The target is an MmcQ/YjbR family DNA-binding protein from Williamsia.

Target sequence: MTLSWESLCARAVELPEVTIGDHHGMGAIRFRKNVLATRPDDVVVRIMVAEDQIDETVAEFDWCTTVMWGAKPSAVAVTLAEADPEVVFDLLTDAWRRRAPKTMVARFDGL

Starting nanobody, numbered sequentially along the chain: QVQLVESGGGVVQPGRSLRLSCAASGFLLSRFRSGWYRQAPGKQRELVASIFRSGSRTNYADSVKGRFTISRDNSKNTMYLQMNSLKPEDTAVYYCATGPGIFAREDEMEHWGQGTQVTVSS

The predicted pose of the binder on its target:
Amino acid sequence: MTLSWESLCARAVELPEVTIGDHHGMGAIRFRKNVLATRPDDVVVRIMVAEDQIDETVAEFDWCTTVMWGAKPSAVAVTLAEADPEVVFDLLTDAWRRRAPKTMVARFDGL
Amino acid sequence: QVQLVESGGGVVQPGRSLRLSCAASGFLLSRFRSGWYRQAPGKQRELVASIFRSGSRTNYADSVKGRFTISRDNSKNTMYLQMNSLKPEDTAVYYCATGPGIFAREDEMEHWGQGTQVTVSS
């Protein structure tokens, strides 16, 4: 199955307190005030992967590229038509884990 | 209590097979990147195989590719390592481990089993 923005959003709202919204006219996946992912166009989704994991992620998956904010890596762009949906959901879940309180993450983990 | 328990180790002749199990309790195994590590006497612990949180992707050390298969049964909260065509160099203590990261980095693994001995000798 190919990944779509709609299918990613359906999976995303299964994460605690994740909502779908808008960010400057783009679709956005959020945890509270934090953007976890955006839809800049019909081809790409940007996932807010941790800065120190961006290079490894892009090296591992050829359907990922680096998004820069000025001179710094800021996110990973995922080509929807080529992406493994389960990997993309793992990237999104990791972005959520990084923003969520420890107690919320523990509950999600079954602790 | 969070716990990982390995089982299925033993002494076998070269060319034989073993299946290791890693039973998790106190947390959901499917929420974590998981893997098998091994440590032979006098050597550093090394990653043998890992499985993504989704279960859709796996990775293997070059030395075990084609011989070992990692798998997971979420309904039993258990991960497995099927080890075929065993060689003396596979002799080690095998550990299962889980961590929250996307990648199976040893320093990102938060929970470890106690280990199960695998000995391959003629």
């Amino acid at each position: 199955m190919t990944l779509s923005w709609e299918s990613l959003c359906a999976r995303a709202v299964e994460l605690p307190e994740v909502t779908i919204g808008d960010h400057h006219g783009m679709g956005a996946i959020r945890f509270r005030k934090n953007v976890l992912a955006t839809r800049p166009d019909d081809v790409v989704v940007r996932i807010m992967v941790a800065e120190d994991q961006i290079d490894e992620t892009v090296a591992e998956f050829d359907w990922c590229t680096t998004v820069m904010w000025g001179a710094k890596p800021s996110a990973v762009a995922v080509t929807l038509a080529e992406a493994d949906p389960e990997v993309v959901f793992d990237l999104l879940t990791d972005a959520w884990r990084r923003r969520a309180p420890k107690t919320m993450v523990a509950r999600f983990d079954g602790l | 209590q969070v716990q990982l328990v390995e089982s299925g180790g033993g002494v076998v002749q070269p060319g034989r097979s073993l299946r290791l199990s890693c039973a998790a309790s106190g947390f959901l195994l499917s929420r974590f990147r998981s893997g098998w590590y091994r440590q032979a006497p006098g050597k550093q612990r090394e990653l043998v195989a890992s499985i993504f949180r989704s279960g859709s992707r796996t990775n293997y050390a070059d030395s075990v590719k084609g011989r070992f298969t990692i798998s997971r049964d979420n309904s039993k909260n258990t991960m497995y390592l099927q080890m075929n065509s065993l060689k003396p160099e596979d002799t080690a203590v095998y550990y299962c481990a889980t961590g929250p990261g996307i990648f199976a980095r040893e320093d990102e693994m938060e929970h470890w089993g106690q280990g199960t001995q695998v000995t391959v000798s003629s």

All structures and outcomes here come from a structural model and are plausible predictions that have not been measured.

## Trial 1: CDR3

What do P100->W, I102->Y and F103->H do to the binder?

They make it far less likely to bind, by the model. Originally P100 grazes target D94 and R97, I102 rests on target L91 and D94, and F103 lies against target E56 and E60. The variant has no reliable placement, perhaps because the larger rings at 100 and 102 crowd the helical surface.

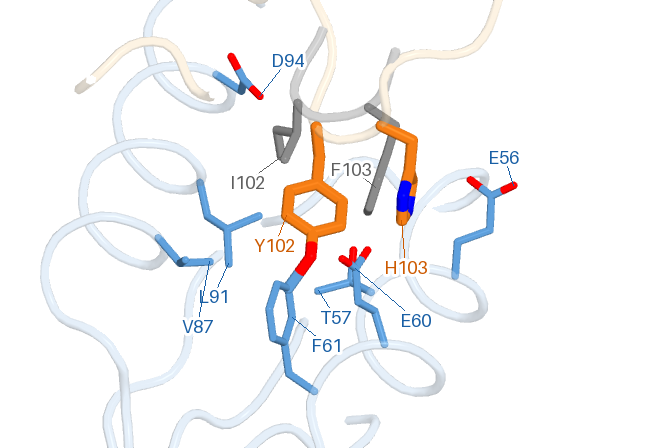
I102->Y and F103->H near target E56, E60, L91 and D94, with old side chains gray, new ones orange and target residues blue. The close-ups each come from a single predicted structure, whose polar contacts are dashed; the text counts only contacts that most of the models share.

## Trial 2: CDR1 and CDR2

How does the binder fare with L28->H, F52->H and S54->K?

It comes out far behind the start in the prediction. L28 had touched target D109 and G110, F52 target V87, and S54 target E86. Lysine could in principle pair with that glutamate, but the modelled complex is too uncertain to show it.

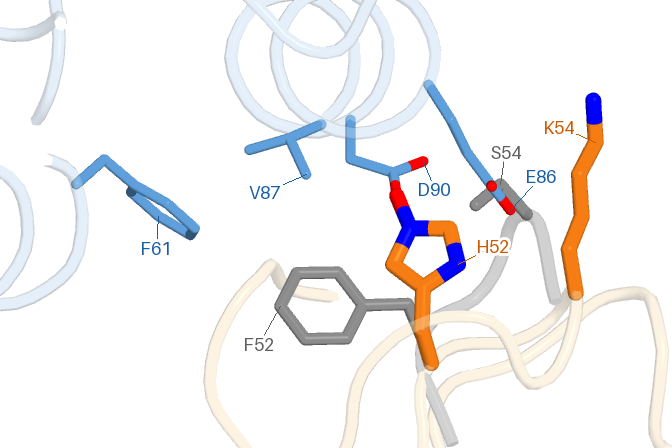
F52->H and S54->K beside target E86 and V87.

## Trial 3: All three loops

What follows from F32->Y, R53->S and E108->G?

Binding becomes far less likely, by the model, and no clear arrangement emerges. Binder F32 had leaned on target D109, while binder E108 had no steady partner. Serine cannot reproduce R53's salt bridges to target D90 and D94, a plausible source of the loss.

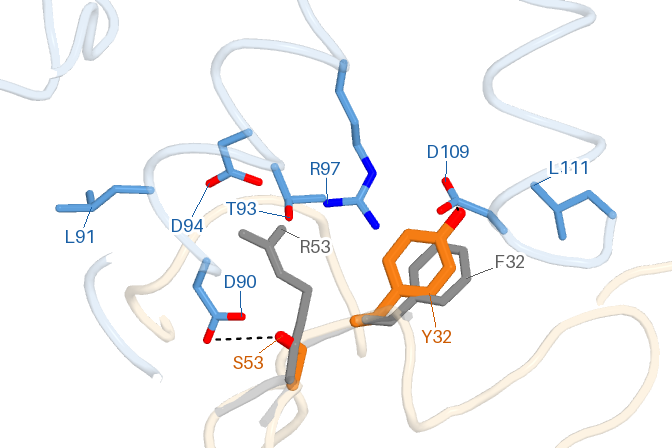
R53->S and F32->Y with target D90, D94 and D109.

## Trial 4: Positions 28 and 52

Do L28->W and F52->L change the binder's prospects?

The prediction is about level, and the start remains the running best. W28 keeps the contacts with target D109 and G110, including a hydrogen bond to D109 that joins backbones and so needs no particular side chain. L52 only brushes target V87 and D90, suggesting that the old ring's packing on V87 is dispensable.

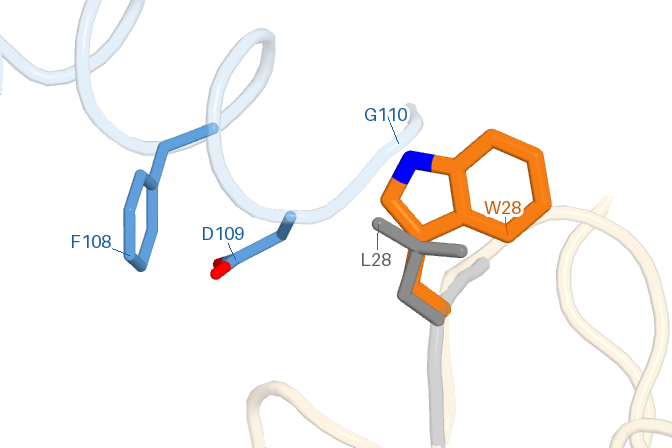
L28->W beside target F108, D109 and G110.

## Trial 5: Positions 31 and 59

What happens with R31->S and N59->V?

The design falls far behind in the prediction, with no dependable fit. Binder R31 had lain against target F108 and D109 and hydrogen-bonded to the F108 backbone. Since N59 had no steady contact, losing arginine's reach is the likelier cause, though neither substitution is tested alone.

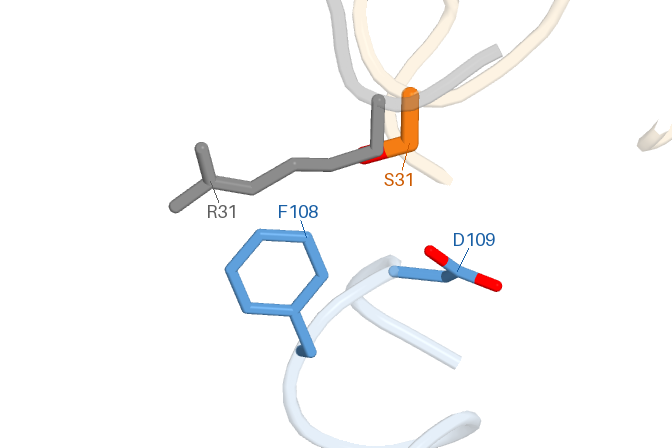
R31->S near target F108 and D109.

## Trial 6: Aliphatic side chains

Where do R31->I, F52->V and F103->L leave the binder?

It is far less likely to bind, by the model, and its position is unresolved. Isoleucine's side chain cannot donate R31's hydrogen bond to target F108. The rings that met target V87, E56 and E60 also disappear, so the cause may be shared.

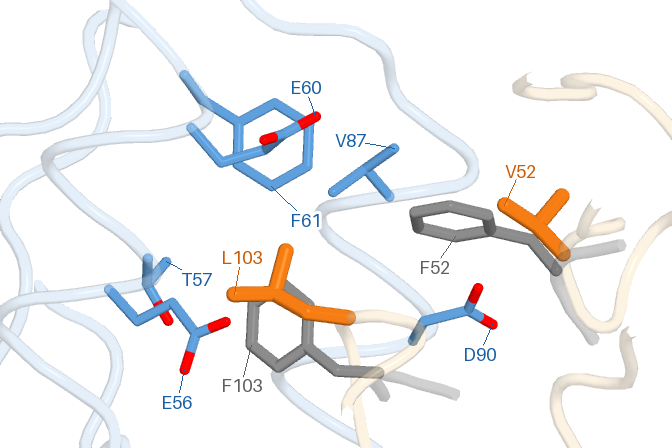
F103->L and F52->V with target E56, E60 and V87.

## Trial 7: Positions 28, 53 and 100

How do L28->H, R53->Y and P100->Q compare with the running best?

They come out far behind in the prediction. The new contacts cannot be read with confidence, but tyrosine lacks the positive charge that R53 offered target D90 and D94. The other substitutions, near target D109 and R97, may contribute.

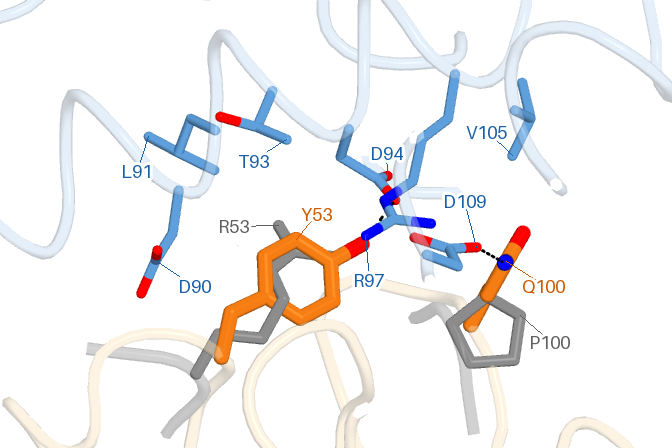
R53->Y and P100->Q among target D90, D94 and R97.

## Trial 8: Positions 27, 28 and 53

What is the effect of F27->H, L28->N and R53->K?

The binder is less likely to bind, by the model, and finds no settled position. It gives up the hydrophobic side chains that met target D109, G110 and L111. Lysine keeps the charge at 53, which may soften the loss, though it offers fewer hydrogen bonds than arginine.

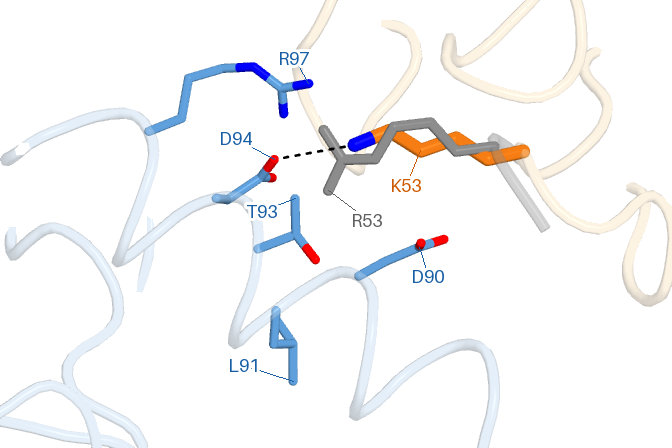
R53->K near target D90, T93 and D94.

## Trial 9: Positions 26 and 56

What comes of G26->I and S56->H?

This pair lands behind in the prediction. Binder G26 had skimmed target G110 and L111, and S56 had touched target E86. Both sites may prefer small residues, but the variant's placement is too doubtful to confirm crowding.

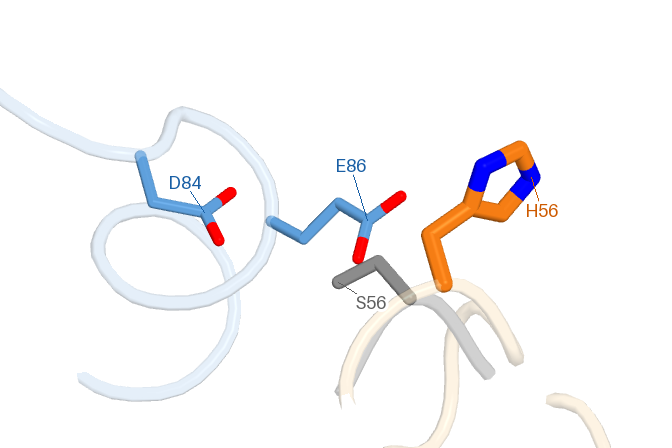
S56->H beside target D84 and E86.

## Trial 10: Positions 26, 56 and 105

How does the binder respond to G26->E, S56->K and R105->Y?

By the model, it is less likely to bind. The same small residues grow, and CDR3 loses the arginine that formed a salt bridge with target E56. No trustworthy complex shows whether K56 pairs with target E86.

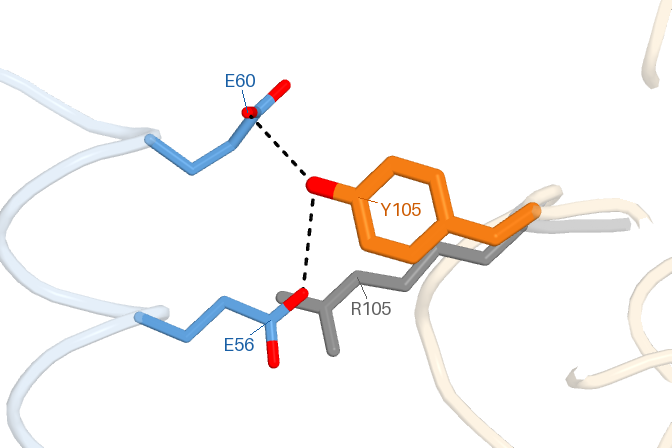
R105->Y near target E56 and E60, with the old binder laid onto the new pose.

## Trial 11: Positions 26, 52 and 53

What about G26->H, F52->L and R53->G?

The prediction puts this design far behind, without a definite binding mode. F52->L was tolerated in trial 4, so suspicion falls on removing R53's bridges to target D90 and D94, or on adding bulk near target G110.

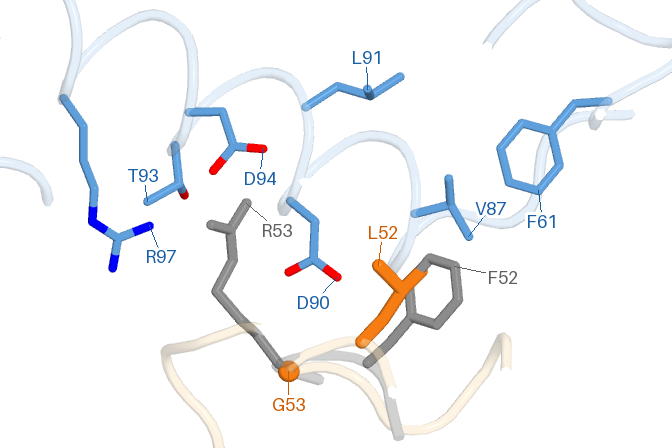
R53->G and F52->L with target V87, D90 and D94.

## Trial 12: CDR2 and CDR3

How do R53->Q, F103->Y and R105->G turn out?

They leave binding far less likely, by the model, and the interface undefined. Both arginines had paired with target acids, R53 with D90 and D94 and R105 with E56. Losing those charges may matter more than adding a hydroxyl at 103.

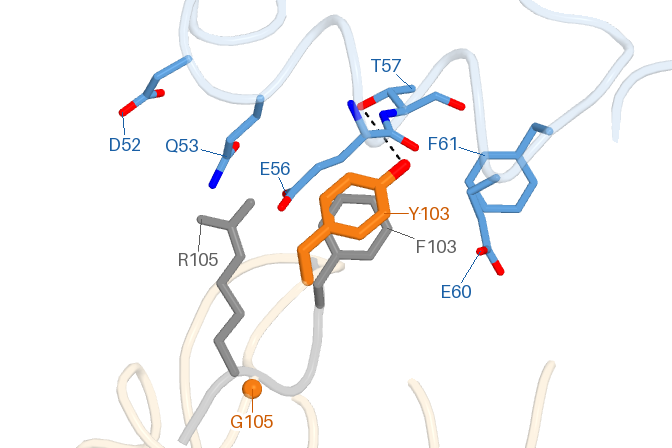
F103->Y and R105->G near target E56, T57 and E60.

## Trial 13: Positions 32 and 53

What do F32->Y and R53->S do as a pair?

They finish far behind in the prediction, again with no clear fit, so the drop in trial 3 does not require E108->G. Lost pairing with target D90 and D94 remains a likely cause, though the new hydroxyl near target D109 cannot be excluded.

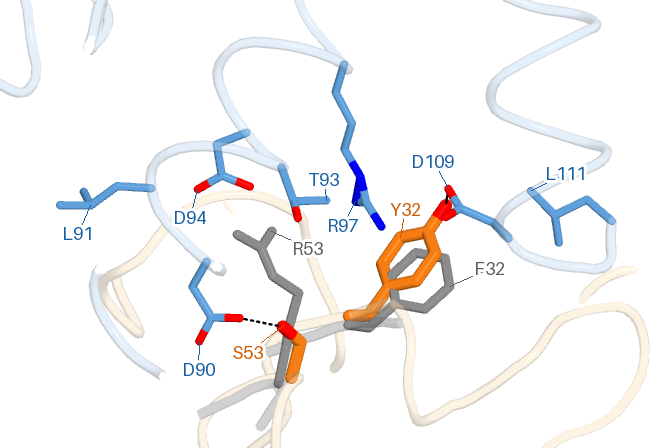
R53->S and F32->Y beside target D90, D94 and D109.

## Trial 14: Positions 27 and 103

Where do F27->E and F103->R lead?

The design is far less likely to bind, by the model, and cannot be placed reliably. F27 had covered target L111, and F103 target E56 and E60. Arginine might seem suited to those glutamates, but one or both sites may depend on nonpolar packing.

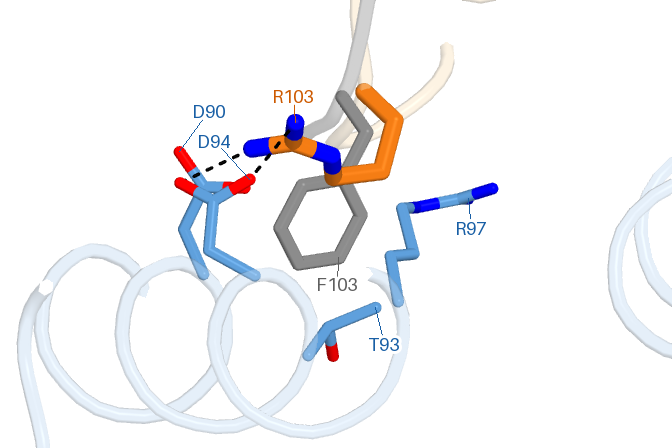
F103->R with target D90, T93, D94 and R97, with the old binder laid onto the new pose.

## Trial 15: Positions 100, 103 and 105

What results from P100->S, F103->I and R105->S?

The binder comes out far behind in the prediction, its orientation uncertain. CDR3 loses both the ring against target E56 and E60 and the salt bridge to E56, which probably loosens its hold on that helix.

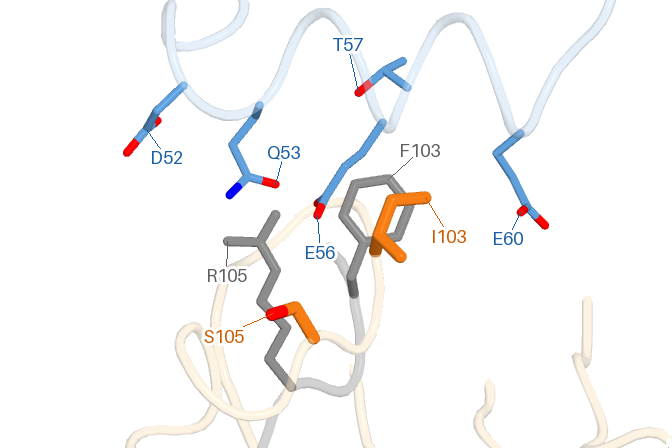
F103->I and R105->S near target E56 and E60.

## Trial 16: Positions 59 and 100

How do N59->S and P100->S fare?

The design is about as likely to bind as the start, by the model, and is not kept. Position 59 still has no steady partner, S100 sits more closely against target R97, and binder R53 loses its bridge to target D94. This suggests that the other substitutions drove the loss in trial 15.

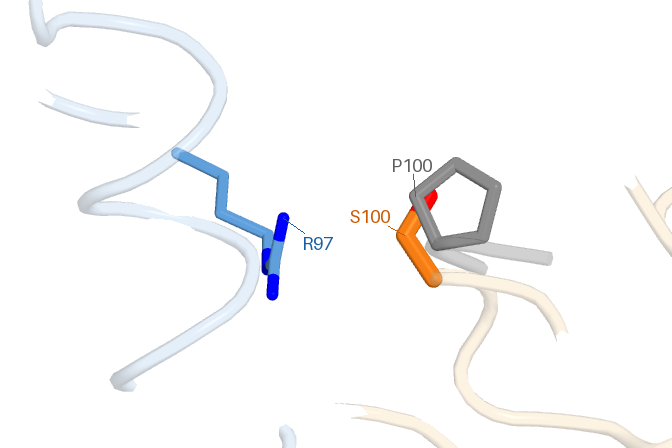
P100->S beside target R97.

## Trial 17: CDR1 and CDR3

What happens to the binder with R33->L and E108->Y?

It comes out far ahead in the prediction and becomes the running best. Neither old residue had a steady contact, and L33 makes none, but Y108 hydrogen-bonds to target E56. Replacing a negative charge with a hydrogen-bond donor plausibly suits this acidic patch, although L33 could help indirectly.

Binder R53 also shifts its packing from target D90 to F89, loses the bridge to D94, and trades the nearby like charge of target R97 for that of R11.

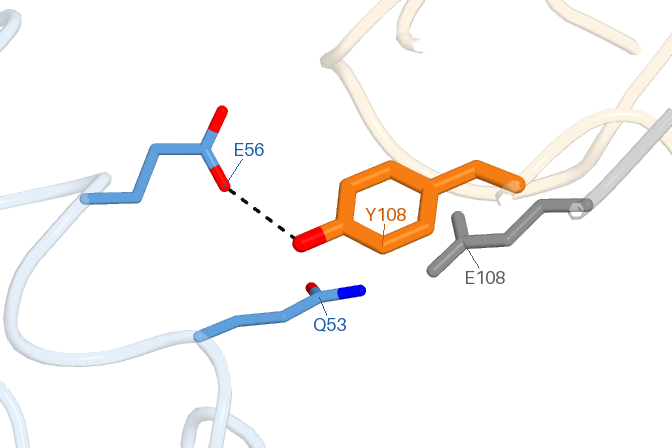
E108->Y near target Q53 and E56.

## Trial 18: Positions 29, 52 and 57

With L33 and Y108 carried forward, what do L29->F, F52->G and R57->Y do?

They make the design more likely to bind, by the model, and it becomes the running best. Y57 gives up arginine's salt bridge to target D84, keeps contact with target V87, and adds packing on F61 and a hydrogen bond to E60. Tyrosine's ring and hydroxyl seem to suit this mixed surface.

G52 loses contact with target V87 but may leave room for Y57, and position 29 has no steady contact before or after. Binder R53 moves from target F89 back to D90, and R31 stops packing on target D109. No substitution can be credited alone.

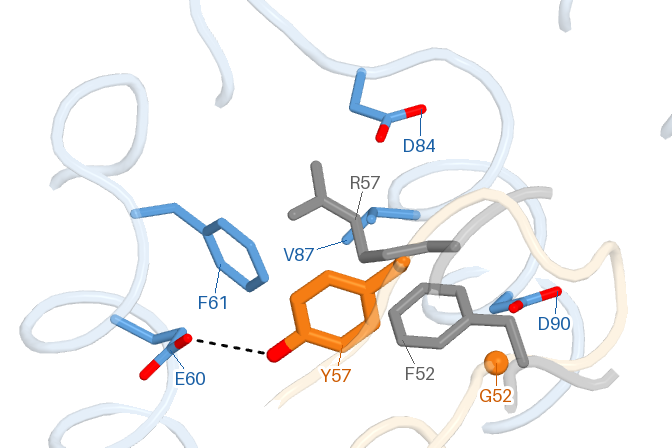
R57->Y and F52->G with target E60, F61, D84 and V87.

## What does this target want from a binder?

The overall best carries L29->F, R33->L, F52->G, R57->Y and E108->Y. It is far ahead of the start in the prediction, with a confidently modelled interface.

Final sequence: QVQLVESGGGVVQPGRSLRLSCAASGFLFSRFLSGWYRQAPGKQRELVASIGRSGSYTNYADSVKGRFTISRDNSKNTMYLQMNSLKPEDTAVYYCATGPGIFAREDYMEHWGQGTQVTVSS

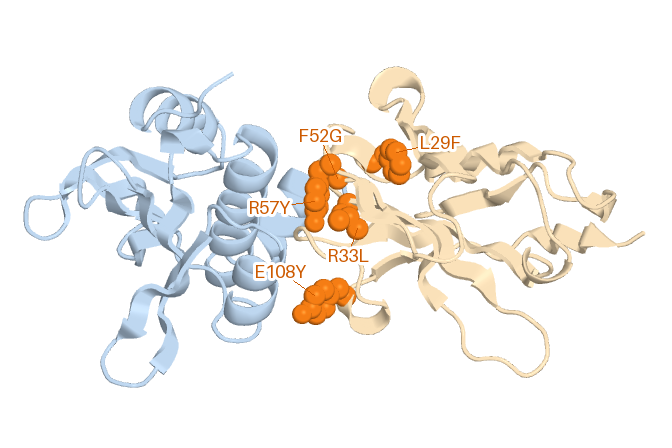
The whole final complex, with the target pale blue, the binder pale orange and side chains that differ from the start as orange spheres.

In CDR1, the predictions favor keeping F27 against target L111, F32 against target D109, and R31 reaching the backbone of target F108. Position 28 bonds through its backbone and accepts leucine or tryptophan.

In CDR2, they favor arginine at 53, which now pairs with target D90 and hydrogen-bonds to T93. The best design also keeps a small S54 beside target E86 and places Y57 against target E60, F61 and V87.

In CDR3, they favor hydrophobic packing, with I102 on target F61, D90 and L91, and F103 on target E56, T57 and E60. Tyrosine at binder 108 is favored together with L33, though its hydrogen bond is not among the final contacts.

The predictions argue against replacing R31, R53, F103 or R105, putting polar residues at 27 or 28, and enlarging G26 and S56. Each of these cautions rests on combined substitutions, so the cost at any one position remains an inference.